The target is a phosphopantetheine-binding protein from Actinomycetes.

Target sequence: MADDSSQVSSDGELADRVARIWRDVLNAHDRSAQATFFDLGGQSIAAVRIAGRVEDELGIQVDVGMLFEDSDLDGFTRHVRAMAGQSDAPAAGA

Starting antibody Fv, numbered sequentially along each chain: VH: QVQLVQSGAEVKKPGASVKVSCKAFGYTFTRHLIHWVRQAPGQGLEWVGWILPKRGKINYAQKFQGRVTMTRDTSISTAYMELSRLRSDDTAVYYCARPPDGILALGIWGQGTMVTVSS VL: DIQMTQSPSSVSASVGDRVTIACRASESVYSLLNWYQQRPGKAPQLLIYAASNLQSGVPSRFSGSGSGTDFTLTINSLQPEDFATYYCQQYYDLSYTFGGGTKLEIK

Structure prediction before any mutation:
């Protein structure tokens, strides 16, 4: 049967999927909720992977450079929500 | 329009320090990394490091560890690179640069600052 | 440290020629590689980002390809204004290592 995960408009569902991507890419499952991208060892490849997975899985284009603002997960989730309400932005390096 | 404007040329003696400034215009200074790249006369480009103005986080090329300090003053949207214990092979044009929105490549460059180290 | 090797170090070509410049990384940088043009006395200008993406305002005669360790910049139908030095640059690990450059001279 087709996977029902294609719907991404719910705020709660969006936040949960963003958190999974963030924690998977940064290997951050047991880390402080306040740890930031650079605290978690974030590098350019991690930023590209997070942005790429958000686009692939959620259909939302995010500014890869925003990850270098060094937000925590909550800050990144707010950015993804804001981008979900906007038209296309340039894709990060693929 | 987004622009980076650098301080003027410097002449220094070996052993001195130099501090180059890079003033940002036309964007939210705190939200973007500022990179520093140098180029000795007739030579290639060499990455020195970056600073995140929002938090003051830095990343320096290993070659410059212990001699370079990158700082910023967010109240005047200005980044600084200071290089200490100067040698003649530090003679170069020093550029600041940042990525354009949406990518990580260096698409926006300052005009460069010539630093000459000579006796 | 990731080392970037460009070849050739210089090339002479005529207007209208196709020119290919190679860049090799000492380890995989995936597609996290940029190309820059630098004209004499000027700051570098971004041409290609993330291996193959043309920066806004760059003529379509420029193209980039490759991934992993081997990358190519191609200039189709060389123009006089393409006289410059070209640099590749990786950004895989937050360090922005440049290649040694390729000087393109127009005959």
């Amino acid at each position: 049967m087709a996977d029902d995960s294609s719907q991404v408009s719910s705020d709660g569902e969006l936040a949960d999927r963003v958190a999974r991507i963030w924690r998977d890419v940064l290997n951050a499952h047991d880390r402080s909720a306040q740890a930031t991208f650079f605290d978690l060892g974030g590098q350019s490849i991690a930023a590209v992977r997070i942005a790429g997975r958000v686009e692939d899985e959620l259909g939302i284009q995010v500014d890869v450079g925003m990850l270098f603002e060094d937000s925590d997960l909550d800050g990144f989730t707010r950015h993804v929500r804001a981008m979900a309400g906007q038209s296309d932005a340039p894709a990060a390096g693929a | 329009q987004v622009q980076l404007v650098q301080s003027g040329a410097e002449v220094k003696k070996p052993g001195a320090s130099v501090k180059v400034s890079c003033k940002a215009f036309g964007y939210t200074f705190t939200r973007h990394l500022i990179h520093w790249v140098r180029q000795a006369p007739g030579q290639g480009l060499e990455w020195v490091g970056w600073i995140l103005p929002k938090r003051g986080k830095i990343n320096y090329a290993q070659k410059f560890q212990g001699r370079v300090t990158m700082t910023r003053d967010t109240s005047i949207s200005t980044a600084y690179m200071e290089l200490s214990r100067l040698r003649s092979d530090d003679t170069a044009v020093y550029y600041c640069a940042r990525p354009p929105d949406g990518i990580l490549a260096l698409g926006i460059w300052g005009q460069g600052t010539m630093v000459t180290v000579s006796s | 440290d990731i080392q970037m090797t460009q070849s050739p170090s210089s090339v002479s070509a005529s207007v209208g020629d196709r020119v290919t410049i190679a860049c090799r990384a000492s380890e995989s940088v995936y597609s996290l590689l940029n190309w820059y043009q630098q004209r004499p006395g000027k700051a570098p200008q971004l041409l290609i980002y993330a291996a193959s993406n043309l920066q806004s305002g760059v003529p379509s005669r420029f193209s980039g390809s490759g991934s992993g360790t081997d990358f190519t910049l191609t200039i189709n139908s060389l123009q006089p204004e393409d006289f410059a030095t070209y640099y590749c640059q990786q950004y895989y690990d937050l360090s922005y290592t440049f290649g040694g450059g390729t000087k393109l001279e127009i005959k």

All structures and binding effects described here are computed predictions, and none has been measured.

Round 1 puts threonine in place of heavy-chain Ile58, glycine in place of light-chain Asp93 and asparagine in place of light-chain Leu94. The variant is predicted to behave as a severely compromised binder relative to the starting baseline. Before mutation, Leu94 rests against target Phe38, Gln43 and Phe68, Asp93 grazes Gln43, and Ile58 has no steady contact. The variant cannot be placed reliably, so the cause is unresolved.

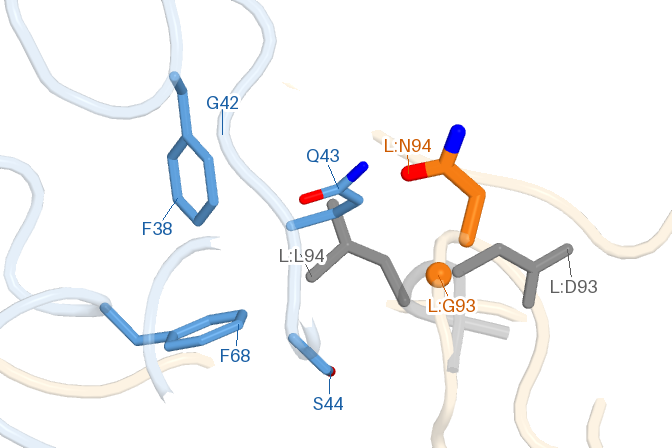
Light-chain Leu94 to asparagine and Asp93 to glycine near target Phe38, Gln43 and Phe68, with old side chains gray, new ones orange and target residues blue. Here and below, any dashes link polar atoms that lie close in one sampled model; some don't hold up in repeat predictions, and the text doesn't count them.

Round 2 tests tyrosine in place of heavy-chain Leu33 and threonine in place of light-chain Leu94. The predicted effect on affinity is strongly detrimental. Both leucines contact target Phe68 in the baseline. Disturbed nonpolar packing around that ring is a possible cause, but the variant's binding geometry is uncertain.

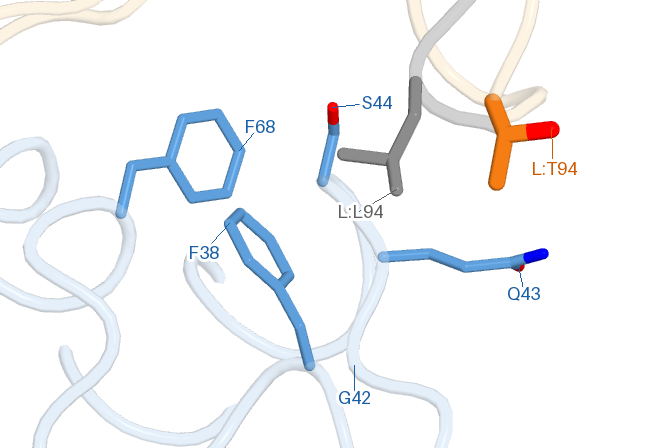
Light-chain Leu94 to threonine, overlaid on the baseline pose near target Phe38, Gln43 and Phe68.

Round 3 combines glutamine in place of heavy-chain Arg55, aspartate in place of heavy-chain Gly102 and phenylalanine in place of light-chain Tyr96. These mutations severely compromise predicted affinity. Arg55 forms a salt bridge with target Asp70, the Gly102 backbone hydrogen-bonds to target Asp63, and Tyr96 brushes target Phe68. Removing a positive charge and adding a negative one may suit this acidic surface poorly, although no dependable pose confirms it.

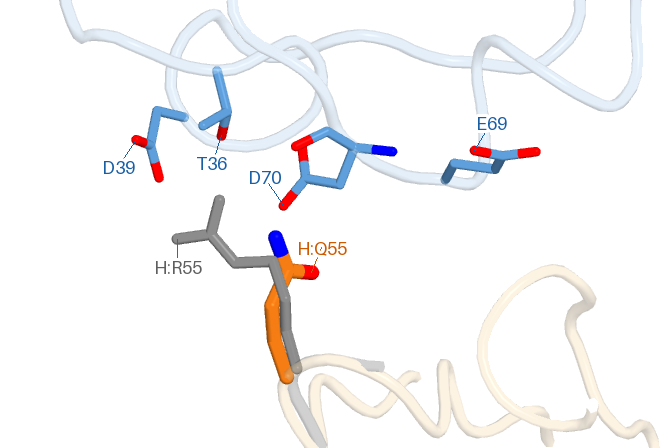
Heavy-chain Arg55 to glutamine, overlaid on the baseline pose near target Glu69 and Asp70.

In round 4, with leucine in place of heavy-chain Trp50 and tryptophan in place of light-chain Tyr49, predicted binding goes sharply down. Trp50 lies against target Phe38, whereas Tyr49, in the framework, has no steady target contact. The loss of a broad aromatic surface may be responsible, but the new contacts cannot be assigned.

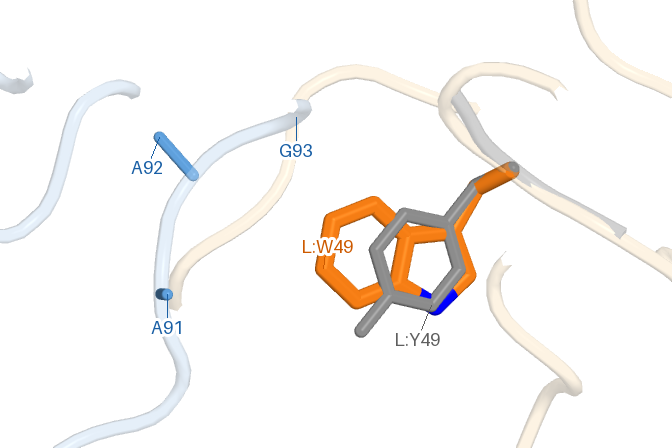
Light-chain Tyr49 to tryptophan, overlaid on the baseline pose with target Ala91, Ala92 and Gly93.

For round 5, with histidine in place of heavy-chain Arg31 and tryptophan in place of light-chain Leu94, the prediction is that binding is far down. Arg31 originally meets target Glu69, and Leu94 sits against target Phe38, Gln43 and Phe68. Histidine is mostly uncharged and tryptophan is much bulkier than leucine, but without a trustworthy model neither difference can be blamed.

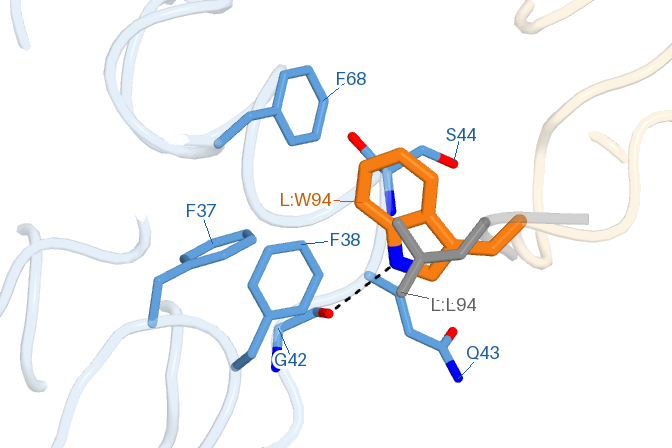
Light-chain Leu94 to tryptophan near target Phe38, Gln43 and Phe68.

Round 6 puts arginine in place of heavy-chain Lys57 and leucine in place of light-chain Tyr92. The variant is expected to behave as a much poorer binder. In the baseline, Lys57 pairs with target Asp39 and touches Phe38 and Asp70, while Tyr92 meets target Ile45 through packing and a backbone hydrogen bond. The variant's placement is too uncertain to explain the loss.

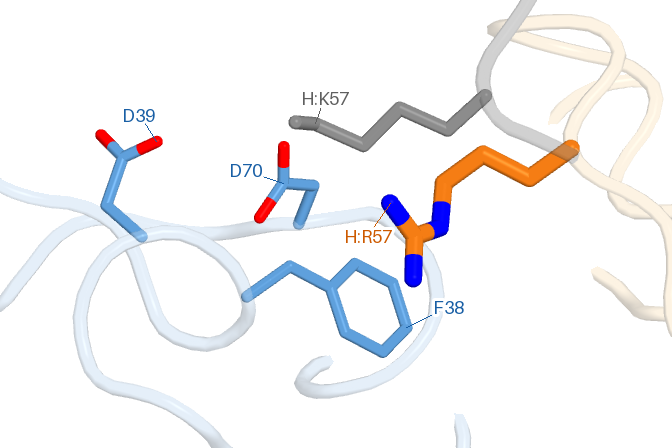
Heavy-chain Lys57 to arginine near target Phe38, Asp39 and Asp70.

Round 7 puts arginine in place of heavy-chain Lys57 and asparagine in place of light-chain Leu94. The predicted effect on affinity is strongly beneficial, and the variant becomes the baseline. Arg57 keeps the contact with target Phe38 and forms salt bridges with both Asp39 and Asp70, as its broad guanidinium group allows. Asn94 leaves the target's aromatic rings but stays against polar Gln43, and heavy-chain Arg55 loses its packing against Asp70. Each mutation fared badly with other partners in round 1 or 6, so either those partners were harmful or the benefit depends on this pairing.

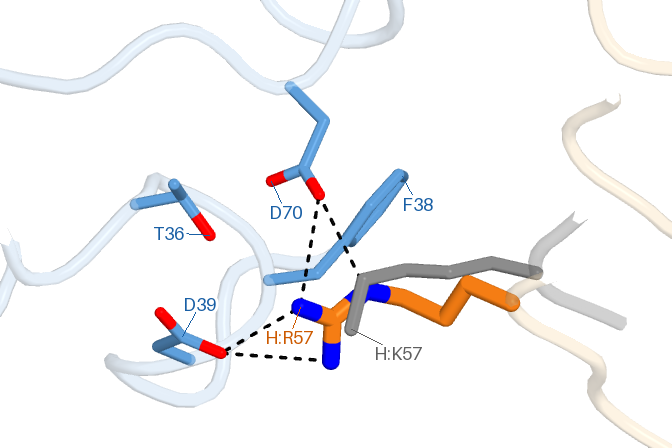
Heavy-chain Lys57 to arginine near target Thr36, Phe38, Asp39 and Asp70.

Round 8 tests valine in place of heavy-chain Leu52 and glutamate in place of light-chain Tyr30. The mutations boost predicted affinity, and both are carried forward. Glu30 preserves tyrosine's contact with target Ile45 and adds a salt bridge to target Arg49. Val52 keeps target Phe38 while trading Asp70 for Glu69. Nearby, heavy-chain Lys54 gains a salt bridge to Glu69, and heavy-chain Arg55 and Arg57 settle against Asp70. Better charge pairing plausibly explains the gain, although neither mutation is isolated.

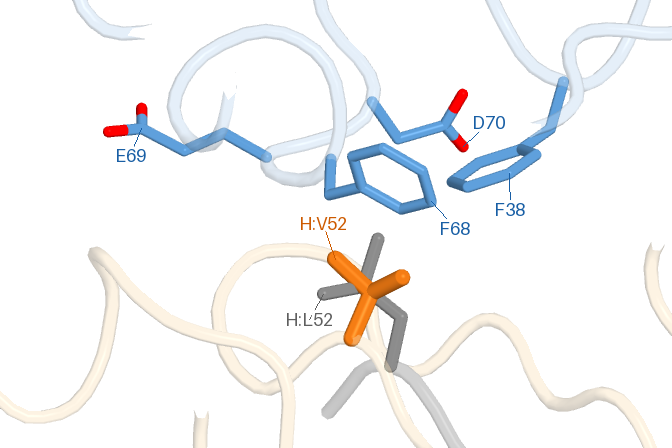
Heavy-chain Leu52 to valine near target Phe38, Glu69 and Asp70.

In round 9, with leucine in place of heavy-chain Arg57 and serine in place of light-chain Asn94, predicted binding goes down. Leu57 still touches target Phe38 but gives up the salt bridges to Asp39 and Asp70 and a hydrogen bond to Thr36, which heavy-chain Arg55 takes over. Ser94 hydrogen-bonds to target Ser44, whereas asparagine engaged Gln43 and the Gly42 backbone. The new bonds apparently do not make up for those lost.

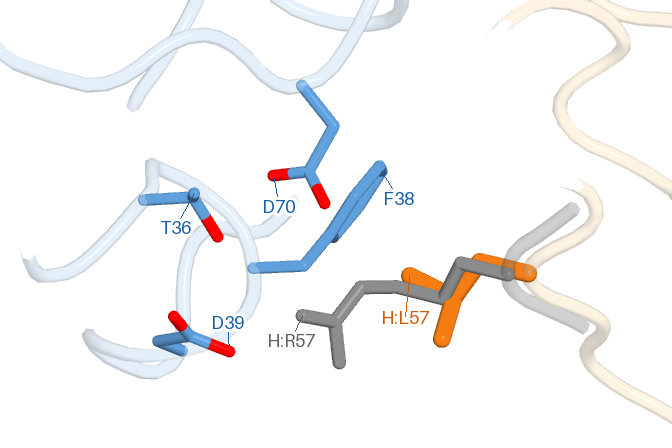
Heavy-chain Arg57 to leucine near target Thr36, Phe38, Asp39 and Asp70.

For round 10, with leucine in place of heavy-chain Val52, valine in place of heavy-chain Ile103 and aspartate in place of light-chain Asn94, the prediction is that binding is about flat. Leu52 shifts from target Phe38 and Glu69 to Asp70, Val103 loses a marginal contact with target Val64, and Asp94 drops the bond to target Gly42 and only skims Gln43. The heavy chain also loses the Lys54 salt bridge and its arginines' packing against Asp70. The contacts do not explain why these losses are tolerated, and the baseline stands.

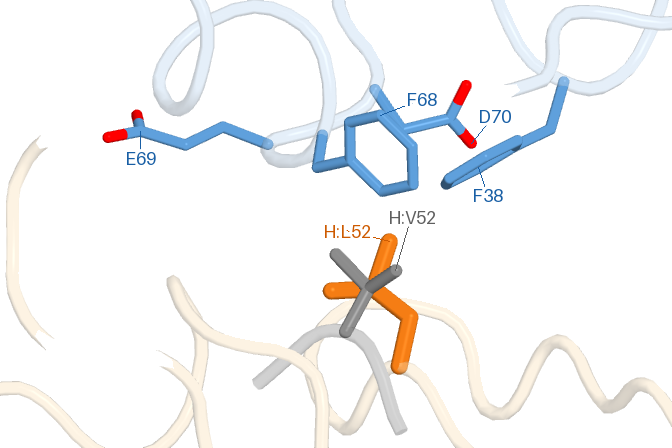
Heavy-chain Val52 to leucine near target Phe38, Glu69 and Asp70.

Round 11 puts leucine in place of heavy-chain Val52, isoleucine in place of light-chain Leu32 and leucine in place of light-chain Tyr92. The variant is predicted to behave as a compromised binder. Leu52 exchanges target Glu69 for Asp70, with the same neighbouring losses as in round 10. Ile32 adds target Val48 to its contacts, and Leu92 still meets target Ile45. Because round 10 tolerated Leu52, suspicion falls on the light-chain mutations, although their contacts show no defect.

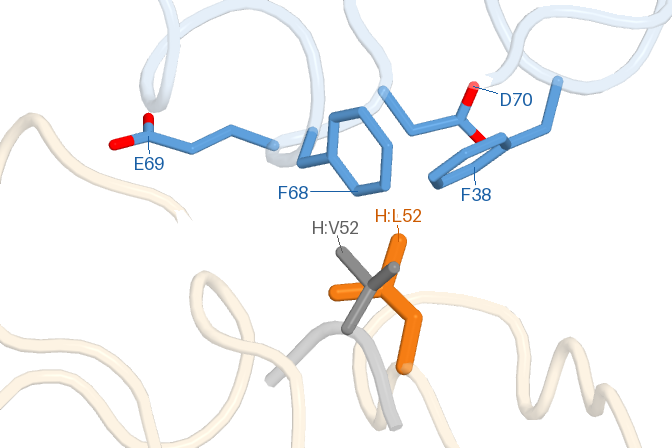
Heavy-chain Val52 to leucine beside target Phe38, Phe68, Glu69 and Asp70.

Round 12 combines lysine in place of heavy-chain Arg57, serine in place of heavy-chain Gly102 and leucine in place of light-chain Tyr92. The predicted effect on affinity is strongly detrimental. Lys57 keeps target Phe38 but loses Thr36, Asp39 and Asp70, suggesting that positive charge alone does not reproduce arginine's network. Ser102 retains the backbone bond to target Asp63, while heavy-chain Asp101 comes close to that like charge. Leu92 stays against target Ile45, but every variant carrying it has fared poorly.

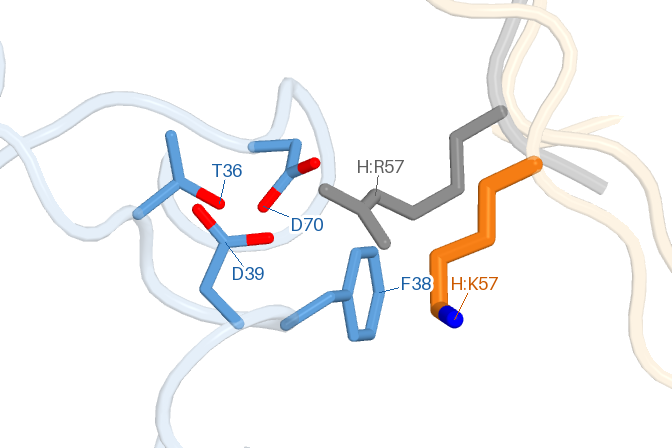
Heavy-chain Arg57 to lysine near target Thr36, Phe38, Asp39 and Asp70.

Round 13 tests leucine in place of heavy-chain Arg55 and glutamate in place of light-chain Tyr92. The mutations compromise predicted affinity. Leu55 touches target Asp70 but cannot form arginine's salt bridge. Glu92 keeps the contact with target Ile45 and adds a backbone hydrogen bond to it. The lost charge pair, the lost aromatic ring or both may outweigh that bond.

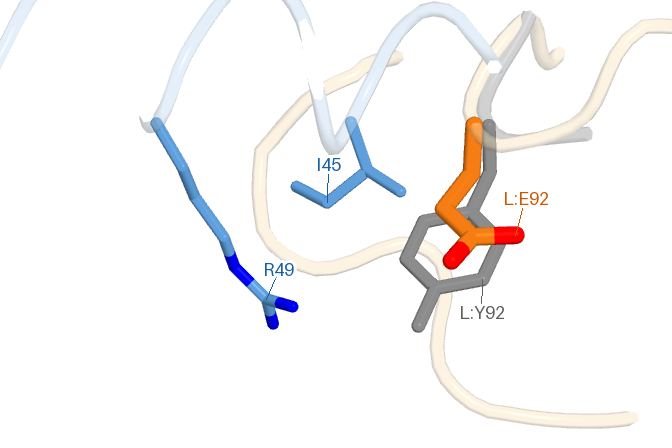
Light-chain Tyr92 to glutamate near target Ile45 and Arg49.

In round 14, with tryptophan in place of heavy-chain Leu33, glutamine in place of heavy-chain Lys54 and valine in place of light-chain Tyr92, predicted binding stays roughly level. Trp33 maintains the contact with target Phe68, and Val92 holds target Ile45 with an added backbone hydrogen bond. Salt bridges from heavy-chain positions 54 and 55 to target Glu69 and Asp70 disappear, so they seem either dispensable or compensated here. The baseline is unchanged.

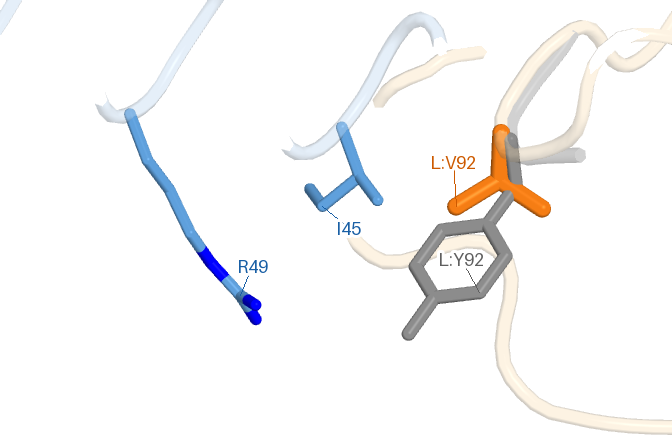
Light-chain Tyr92 to valine near target Ile45 and Arg49.

For round 15, with threonine in place of light-chain Asp93 and aspartate in place of light-chain Asn94, the prediction is that binding is down. Thr93 only grazes target Gln43 and Ser44, and Asp94 loses the hydrogen bond to the target Gly42 backbone. Heavy-chain Asp101 also approaches target Asp63, and heavy-chain Arg57 loses packing against Asp70. Aspartate lacks asparagine's hydrogen-bond donor, but round 10 tolerated it, so any cost appears to depend on context.

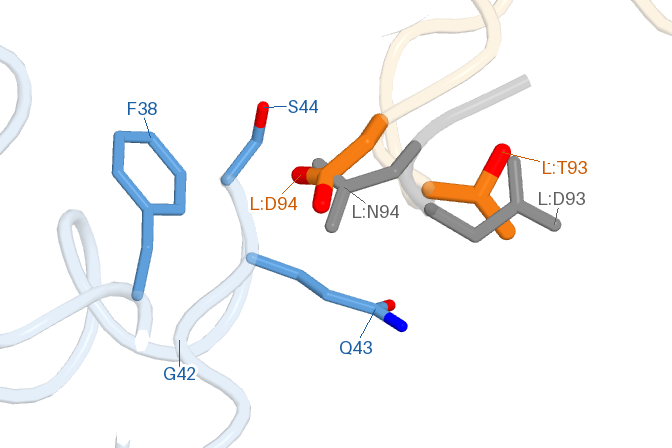
Light-chain Asn94 to aspartate and Asp93 to threonine near target Gly42, Gln43 and Ser44.

Round 16 puts leucine in place of heavy-chain Val52, phenylalanine in place of heavy-chain Pro99 and asparagine in place of light-chain Asp93. The variant is predicted to behave as an improved binder and becomes the baseline. Leu52 moves from target Phe38 and Glu69 to Asp70. Phe99, like proline, makes no steady target contact, and Asn93 still only brushes target Gln43. Light-chain Asn94 gains a backbone hydrogen bond to Gln43, while heavy-chain Arg31 and Lys54 lose salt bridges to Glu69. Altered loop shape or reduced negative charge may help, but the contacts do not settle the cause.

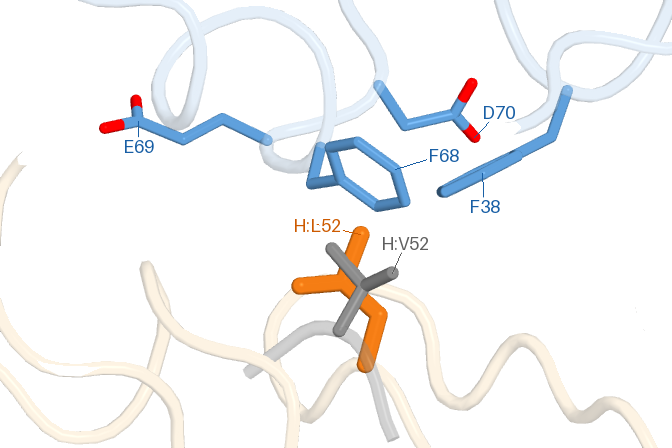
Heavy-chain Val52 to leucine near target Phe38, Phe68, Glu69 and Asp70.

The round 16 variant is the best overall and is predicted to bind far better than the start. It differs by heavy-chain Arg57 and Phe99 and light-chain Glu30, Asn93 and Asn94, and its interface is modelled with confidence.

Final sequence: VH: QVQLVQSGAEVKKPGASVKVSCKAFGYTFTRHLIHWVRQAPGQGLEWVGWILPKRGRINYAQKFQGRVTMTRDTSISTAYMELSRLRSDDTAVYYCARFPDGILALGIWGQGTMVTVSS VL: DIQMTQSPSSVSASVGDRVTIACRASESVESLLNWYQQRPGKAPQLLIYAASNLQSGVPSRFSGSGSGTDFTLTINSLQPEDFATYYCQQYYNNSYTFGGGTKLEIK

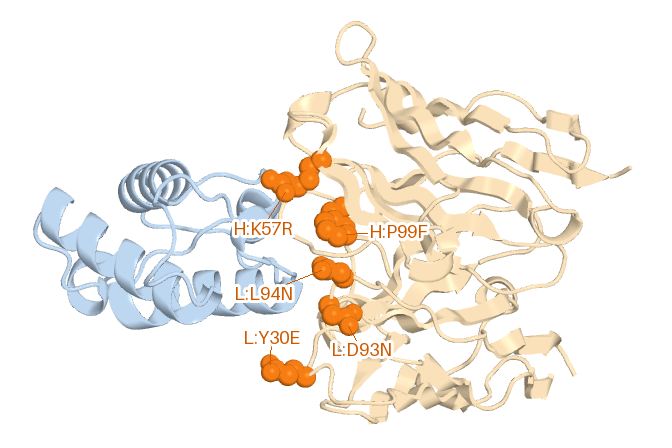
The final complex, with the target pale blue, the binder pale orange and side chains that differ from the start as orange spheres.

The predictions favor a nonpolar centre bordered by matched charges. Heavy-chain Leu33, Trp50 and Leu104 together cover target Phe38, Val64 and Phe68, while light-chain Leu32 and Tyr92 cover target Ile45. At the edges, the preferred residues are arginine at heavy-chain 57 for target Asp39 and Asp70, arginine at heavy-chain 55 for Asp70, and glutamate at light-chain 30 for target Arg49. A small neutral amide at light-chain 94 suits target Gln43, beside the backbone bond from light-chain Tyr91 to target Ser44. Heavy-chain 52 accepts valine or leucine.

The predictions disfavor replacing heavy-chain Arg55 or Arg57, shrinking heavy-chain Trp50, placing leucine at light-chain 92 and bringing acidic side chains near target Asp63. Because every round changes several residues, these preferences are inferred from combinations.